Student: The target is a PAS domain-containing protein from Rhodospirillales, possibly just one domain of it: MVESSSDNQKNKASPRYITSRALLANCHPKIAEIFHYWNRKRGDRRMPSRSEIAPEDFVSHLPGILLVDVEGLDRNGVGIFRYRVVGTEEVALRGYDPTGRDVREGFFGPSLEDVIECYDYVRREGIFIYDPLEYETPDGRWRDESTIFLPLSEDGDTVSQIMVYSIKRDSKFTF

The starting nanobody is: QVQLQESGGGLVQAGGSLRLSCAASGNTLSKYANGWYRQAPGKEREFVAAINPFGATIYADSVKGRFTISRDNAKNTVYLQMNSLKPEDTAVYYCASAFRYYWGQGTQVTVSS

Structure prediction before any mutation:
């Protein structure tokens, strides 16, 4: 999966990104499932901790999961993000496995700048983002995919990780 | 309109080297992720190498240590240096720009034993 929903004007909680339960009105059922799971785990808090997230509770989602660590801030105050877990479908779609790389060094999708800003917005605000839109090449080789970004925290305030889930229809590239 | 033109393919003996070039017009390659893919007869297209705007590179396991991707921003061109070529590297090689938005027409690489 390409986690980029790469339209520069929409990464700052613009009309395309949904940050409320309104996402449930028109999302794929698997997006709703993982959102409800995360939302249930957090309860009244802003975010659940990583230890409250049990992969065995959402096995069917795992091929489309990314887990990204927040490792601090760079000199400009932007988050430093690292791929910790990359689901098998995500690796297959990319053709390479970026696990262990800093996102700046491991993202080879359409817009690195937009992806970093999306992660950094989630880090700064401690809220989820749902992106219902995906890009499509002029020849239709990229398929619709929807992405949800679900922050995790160990202290309730600081985002320590971001769990990302994407769901795609026919996502293989062909000529 | 974005156009990509591959060049540098051909016939080479195993153990030899080739350098592929992908010259772009209509966009600035350094703003995007660019890469090389290949497709052997009867197989699906597979990832070979990519370079991103940060300058990072990544390679398929099958080519690590033998192939090097690079970019010349002044010439708006991406290269694939292919060393220690094997018959299994025989394929049509495609350049892709802006991730996978734009594709070249492909250049044939044939490695003889």
């Amino acid at each position: 999966m390409v986690e980029s929903s790469s339209d520069n004007q929409k990464n700052k909680a613009s009309p395309r990104y949904i940050t409320s339960r309104a996402l449930l009105a028109n999302c794929h059922p698997k997006i709703a499932e993982i959102f409800h799971y995360w939302n249930r785990k957090r309860g009244d808090r802003r975010m659940p901790s990583r230890s409250e997230i049990a992969p065995e509770d959402f096995v069917s989602h795992l091929p489309g999961i990314l887990l990204v660590d927040v490792e601090g801030l760079d000199r400009n105050g932007v988050g430093i993000f690292r791929y910790r877990v990359v689901g098998t479908e995500e690796v297959a779609l990319r053709g390479y496995d970026p696990t262990g790389r800093d996102v700046r060094e491991g993202f080879f999708g359409p817009s690195l700048e937009d992806v970093i800003e999306c992660y950094d917005y989630v880090r700064r605000e401690g809220i989820f983002i749902y992106d219902p839109l995906e890009y499509e090449t002029p020849d239709g080789r990229w398929r619709d995919e929807s992405t949800i970004f679900l922050p995790l925290s160990e202290d309730g305030d600081t985002v320590s990780q971001i769990m990302v889930y994407s769901i795609k229809r026919d996502s293989k590239f062909t000529f | 309109q974005v156009q990509l033109q591959e060049s540098g393919g051909g016939l080479v003996q195993a153990g030899g080297s080739l350098r592929l070039s992908c010259a772009a017009s209509g966009n600035t390659l350094s703003k995007y992720a660019n890469g090389w893919y290949r497709q052997a007869p009867g197989k699906e297209r597979e990832f070979v190498a990519a370079i991103n705007p940060f300058g990072a590179t990544i390679y398929a396991d099958s080519v690590k240590g033998r192939f090097t991707i690079s970019r010349d921003n002044a010439k708006n061109t991406v290269y694939l240096q292919m060393n220690s070529l094997k018959p299994e590297d025989t394929a049509v090689y495609y350049c892709a720009s802006a991730f996978r938005y734009y594709w070249g027409q492909g250049t044939q690489v044939t490695v003889s034993s």

How does it sit?

Tutor: Every structure and outcome here is computed, with nothing measured. Numbering runs sequentially along each chain, without an antibody scheme. The binder's A33, A50, N52, I58 and F99 gather around target F108. CDR2 also meets target R101, R104 and E105, while CDR3 reaches target L93, R94, P110, Y135, T137 and W142. In the binder's framework, F47 lies against target G95 and Y96, W103 touches target F175, and R45 sits near the like-charged target R141. This design is the first parent, meaning the best so far.

Student: What does R100M do in CDR3?

Tutor: Binder R100 hydrogen-bonds to the backbone of target L93 and R94 and rests against W142. The edit is predicted to diminish binding sharply, and no reliable pose emerges. Methionine is long and flexible but cannot donate those hydrogen bonds, which probably anchor the loop.

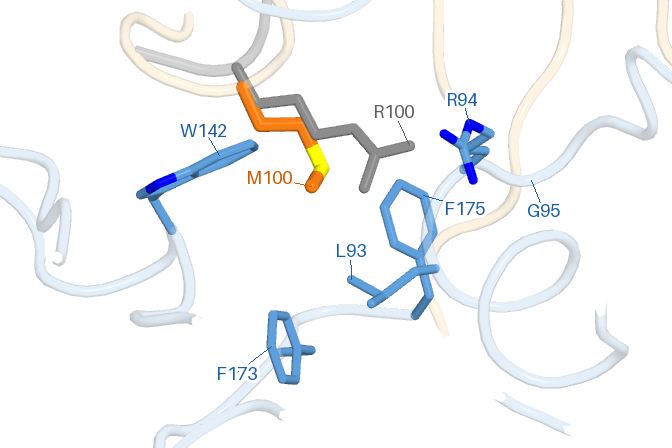
R100M near target L93, R94 and W142, with the old side chain gray, the new one orange and target residues blue, as in every close-up. Only one of the repeated predictions is pictured each time, with dashes for its possible hydrogen bonds; a bond that most other predictions lack is treated as absent in the text.

Student: What about F54V/A56S in CDR2?

Tutor: Binder F54 lies against target R104 and E105, and binder A56 against E105. The variant comes out about level in the prediction, so the parent stays. Valine keeps both contacts, and serine adds a hydrogen bond to the E105 backbone. Binder F47 and T57 lose their contacts, however, which may offset that gain.

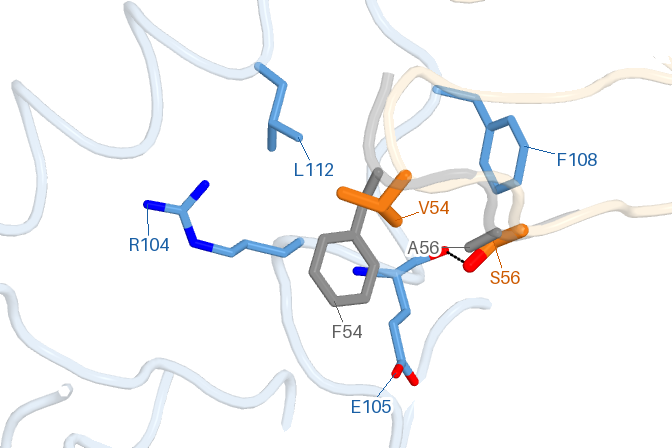
F54V/A56S beside target R104, E105 and F108.

Student: And Y32F/F99E?

Tutor: Binder Y32, in CDR1, only grazes target P110, whereas binder F99 nestles against F108, G109, P110 and W142. This pair underperforms badly in silico, with no trustworthy placement. Putting a charge on that largely nonpolar patch seems the likelier cause, though the edits are not separated.

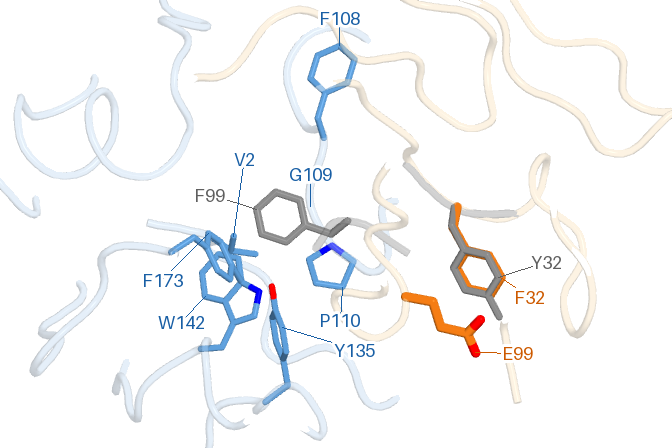
F99E from Y32F/F99E, laid onto the parent's pose near target F108, P110 and W142.

Student: How does A56P/F99N fare?

Tutor: It replaces the binder alanine touching target E105 and the ring between target F108 and W142. It is expected to reduce affinity greatly, and the pose becomes uncertain. Proline could distort CDR2, and asparagine offers much less nonpolar surface. Either might be responsible.

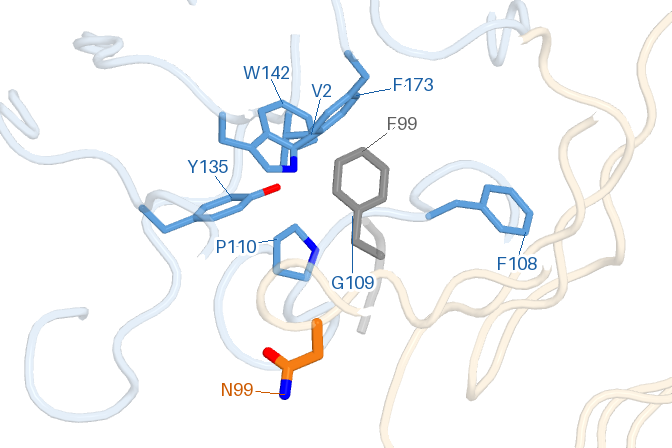
F99N laid onto the parent's pose, with target F108, P110 and W142.

Student: Suppose both new residues are hydrophobic, as in T57V/F99L?

Tutor: Binder T57 makes a backbone hydrogen bond to target R101, and binder F99 covers the F108 patch. The variant is predicted to bind far more weakly, without a dependable pose. Valine retains the backbone atoms for that bond, so I suspect leucine is a poor substitute for the flat ring.

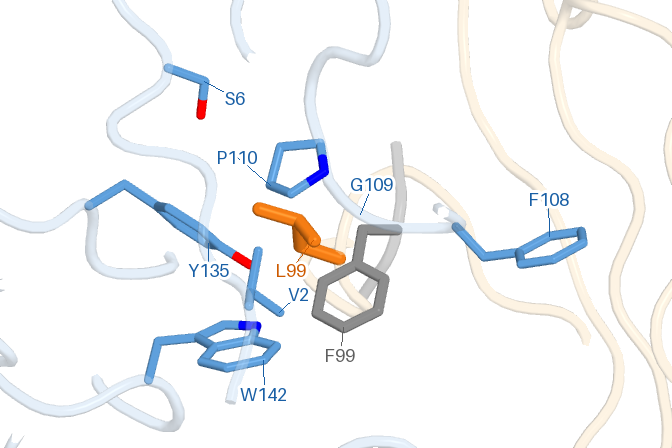
F99L laid onto the parent's pose, with target F108, G109, P110 and W142.

Student: What happens with F99L/R100M?

Tutor: Both binder residues touch target W142, and R100 also bonds to the target backbone at L93 and R94. The pair comes out far behind in the prediction, with no convincing docking. R100M is already very costly alone, so this says little about leucine.

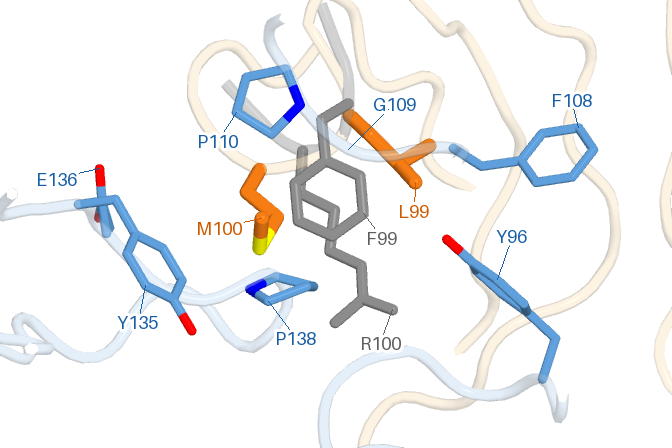
F99L/R100M with target Y96, F108, P110 and Y135.

Student: And N52P/T57M in CDR2?

Tutor: Binder N52 hydrogen-bonds to the backbone of target R104 and F107 and leans on F108, while binder T57 bonds to target R101. A large drop in affinity is expected, and the binder finds no clear position. Proline cannot reproduce asparagine's bonds and may bend the loop, although methionine could contribute too.

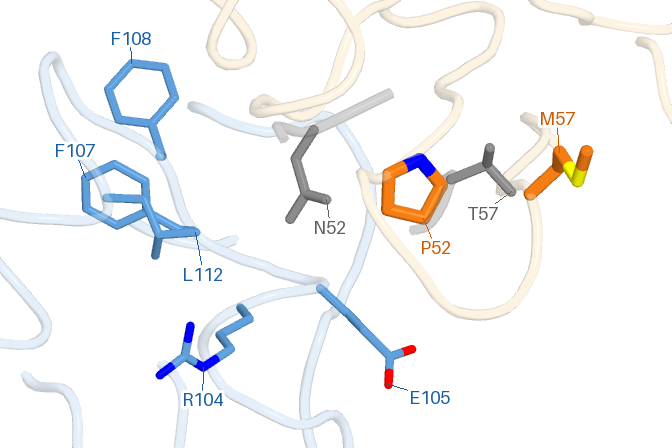
N52P/T57M near target R104, F107 and F108.

Student: What of F54I/A56L?

Tutor: These binder positions both touch target E105, and F54 also meets R104. The variant underperforms heavily in silico and yields no credible pose. Leucine may be too bulky for the space alanine occupies, but this pair cannot establish that.

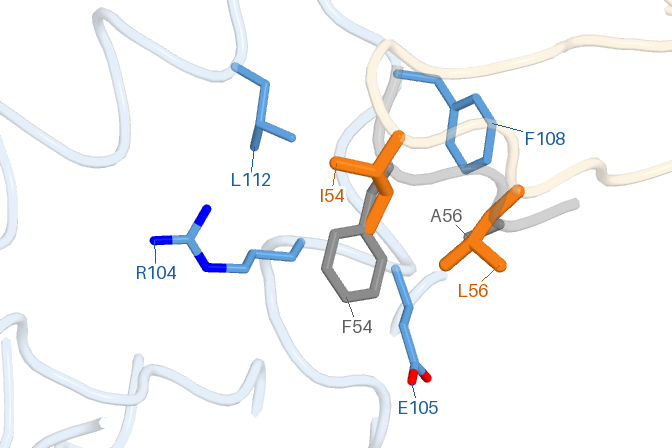
F54I/A56L beside target R104, E105 and F108.

Student: How about F54K/F99S?

Tutor: That removes two binder rings, one on target R104 and E105 and one on the F108 patch. Binding is predicted to be much weaker, and the arrangement is unresolved. Serine would leave much of the patch uncovered, and lysine might be repelled by R104. Their shares are unknown.

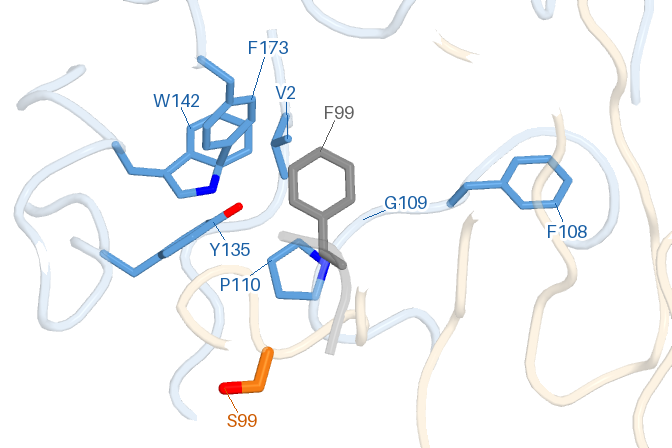
F99S laid onto the parent's pose near target F108, P110 and W142.

Student: What does I58L/R100H do?

Tutor: Binder I58 contacts target Y96, R101 and F108, and binder R100 holds the target backbone at L93 and R94. The variant comes out behind in the prediction, and the pose shifts. Leucine keeps Y96 and F108 but loses R101, histidine touches target F173 instead of arginine's partners, and binder F47 and T57 lose their contacts. Histidine may be too short to reach the backbone, though leucine could also drive the shift.

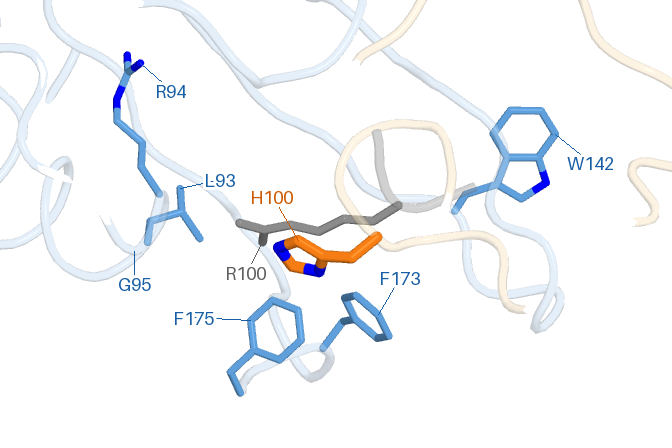
R100H with target L93, R94, W142 and F173.

Student: And P53V/F54I?

Tutor: Binder P53 has no steady contact, and binder F54 rests on target R104 and E105. This pair is predicted to boost binding greatly, and it becomes the parent. Valine now reaches target L112 and isoleucine keeps R104, although binder R100 loses its bond to target R94. The new hydrophobic contact, or a loop freed from proline, could explain the gain, but neither edit is isolated. Isoleucine's presence here also points to leucine as the trouble in F54I/A56L.

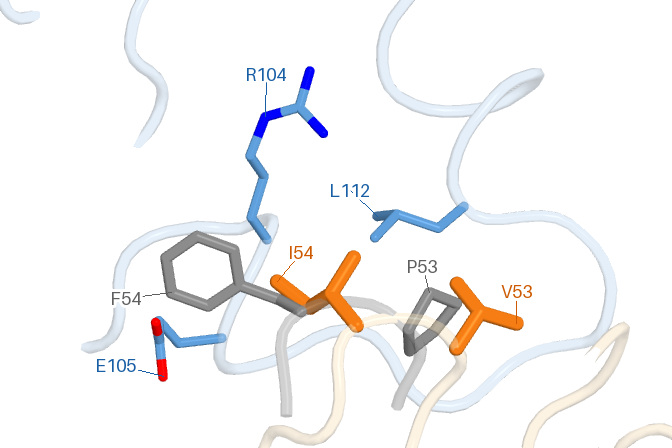
P53V/F54I beside target R104, E105 and L112.

Student: What does T57D do to that parent?

Tutor: Binder T57 bonds through its backbone to target R101. The variant outperforms the parent in silico, so D57 is carried forward with V53 and I54. Aspartate keeps the same bond, so the contacts don't explain the gain. Attraction to the positive R101 is plausible, but no salt bridge appears.

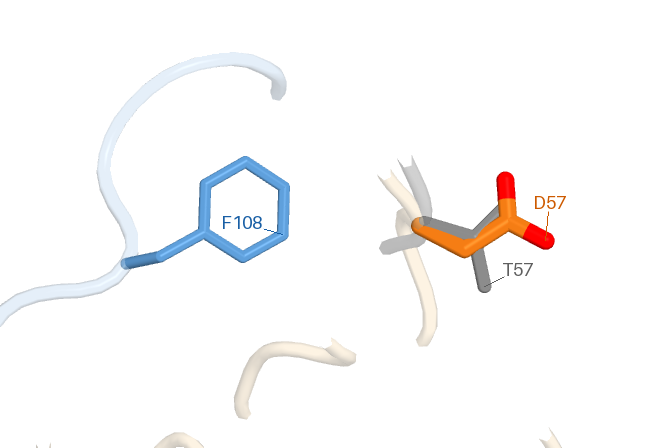
T57D with target F108.

Student: What about Y32D/F99N?

Tutor: Binder Y32 brushes target P110, and binder F99 now lies on G109, P110 and W142. Affinity is expected to stay about the same, and the parent is kept. Asparagine retains only P110, but aspartate presses against P110 and hydrogen-bonds to the backbone of target S111, while binder A98 gains G109 and P110. These contacts may compensate for the ring, so an aromatic residue is not always required.

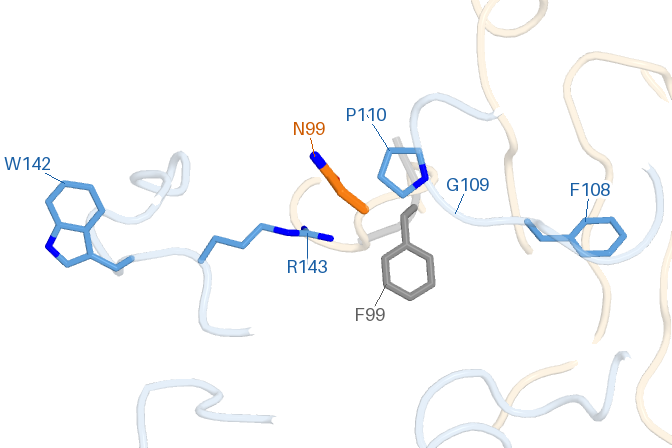
F99N near target F108, G109, P110 and W142.

Student: And A56V alone?

Tutor: Binder A56 sits against target E105. The edit is predicted to diminish binding substantially. Valine still touches E105, and binder N52 and I54 gain contacts with it. Yet binder D57 and I58 lose target R101, and binder F47 loses target Y96. The branched side chain probably nudges CDR2 out of place, which fits serine being tolerated earlier and the leucine variant faring poorly.

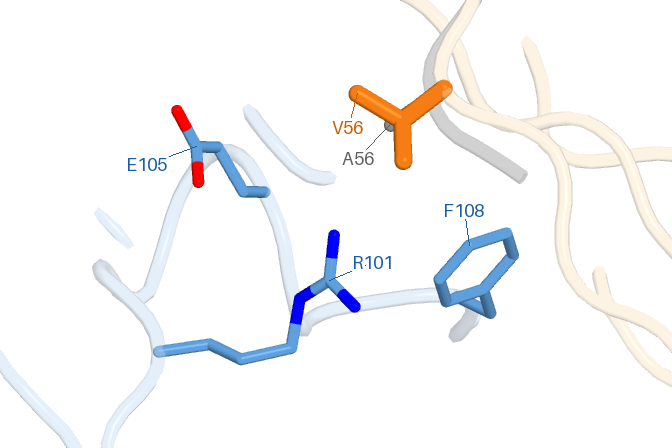
A56V with target R101, E105 and F108.

Student: What does A50S do in CDR2?

Tutor: Binder A50 places its methyl group against target F108. Serine comes out far behind in the prediction, with no reliable pose. It adds just one oxygen, but a hydroxyl is probably costly to bury against that ring without a hydrogen-bond partner.

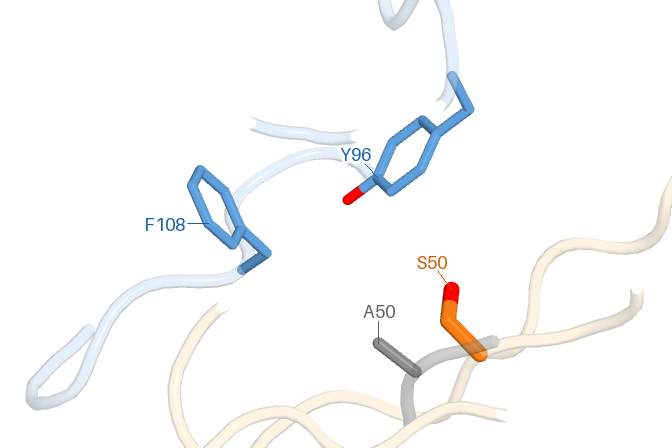
A50S beside target Y96 and F108.

Student: How does I54V/D57T compare?

Tutor: Binder I54 rests on target R104, and binder D57 makes the backbone bond to target R101. The variant is expected to reduce affinity. Threonine keeps that bond, but valine only skims R104 and L112, and binder Y101 loses target Y135. Undoing T57D could account for the decline by itself, so the cost of the shorter valine is uncertain.

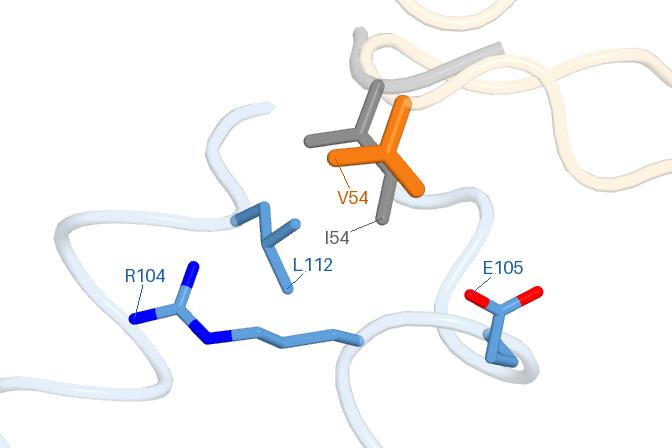
I54V near target R104, E105 and L112.

Student: What about F99W?

Tutor: The binder's phenylalanine covers target G109, P110 and W142. Predicted binding is essentially unchanged, so the parent stays. Tryptophan keeps G109 and P110 and trades W142 for F108, while binder Y101 loses target Y135. The larger ring seems to redistribute contact without adding much.

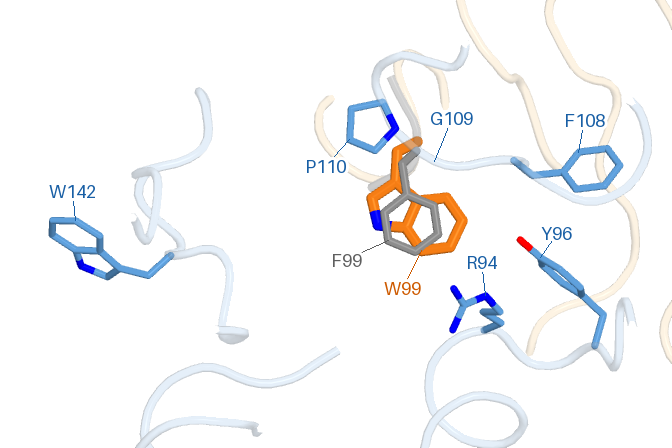
F99W among target F108, G109, P110 and W142.

Student: And F99L alone?

Tutor: It replaces that same binder ring on target G109, P110 and W142. The variant is predicted to bind far more weakly. Leucine touches only target F108, so hydrophobicity alone appears insufficient. Phenylalanine, tryptophan and the asparagine paired with D32 all keep P110, suggesting that coverage of this loop matters.

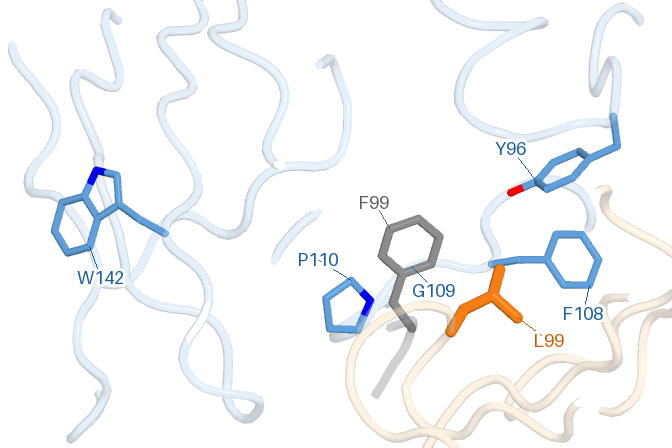
F99L among target F108, G109, P110 and W142.

Student: Which design is best overall?

Tutor: The parent carrying P53V/F54I/T57D, which comes out far ahead of the start in the prediction and has a confidently modelled interface: QVQLQESGGGLVQAGGSLRLSCAASGNTLSKYANGWYRQAPGKEREFVAAINVIGADIYADSVKGRFTISRDNAKNTVYLQMNSLKPEDTAVYYCASAFRYYWGQGTQVTVSS

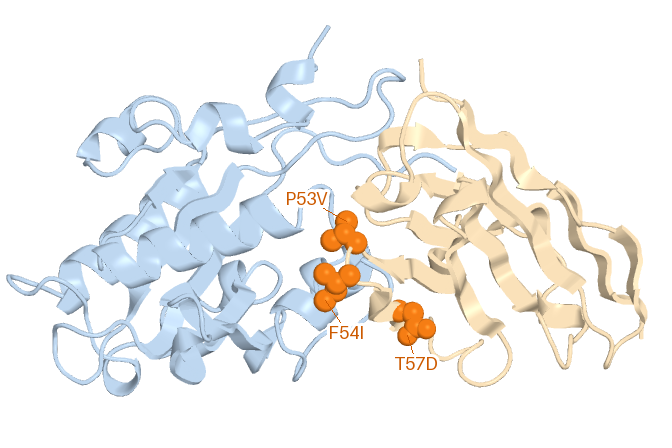
The whole final complex, with the target pale blue, the binder pale orange and side chains that differ from the start as orange spheres.

Student: So what does this target want from a binder?

Tutor: The predictions favor a close, mostly nonpolar fit around target F108, supplied by binder A33, A50 and I58, with binder N52 bonding to the neighboring target backbone. In CDR2 they favor valine at 53 and isoleucine at 54 together, against target L112 and R104, along with a small residue at 56 and aspartate at 57.

In CDR3 they favor phenylalanine or tryptophan at 99 over target G109 and P110, with asparagine holding level only alongside Y32D. Arginine at 100 is preferred, probably for its reach to the backbone of target L93. Binder F47 and Y101 add aromatic contacts near target Y96 and Y135, though neither is varied.

The edits to avoid are serine at binder position 50, valine at 56, leucine at 99 and methionine at 100, each predicted to weaken binding greatly on its own. Proline at 52 or 56, leucine at 56, glutamate or serine at 99 and histidine at 100 also look unfavorable, but that evidence comes only from paired edits.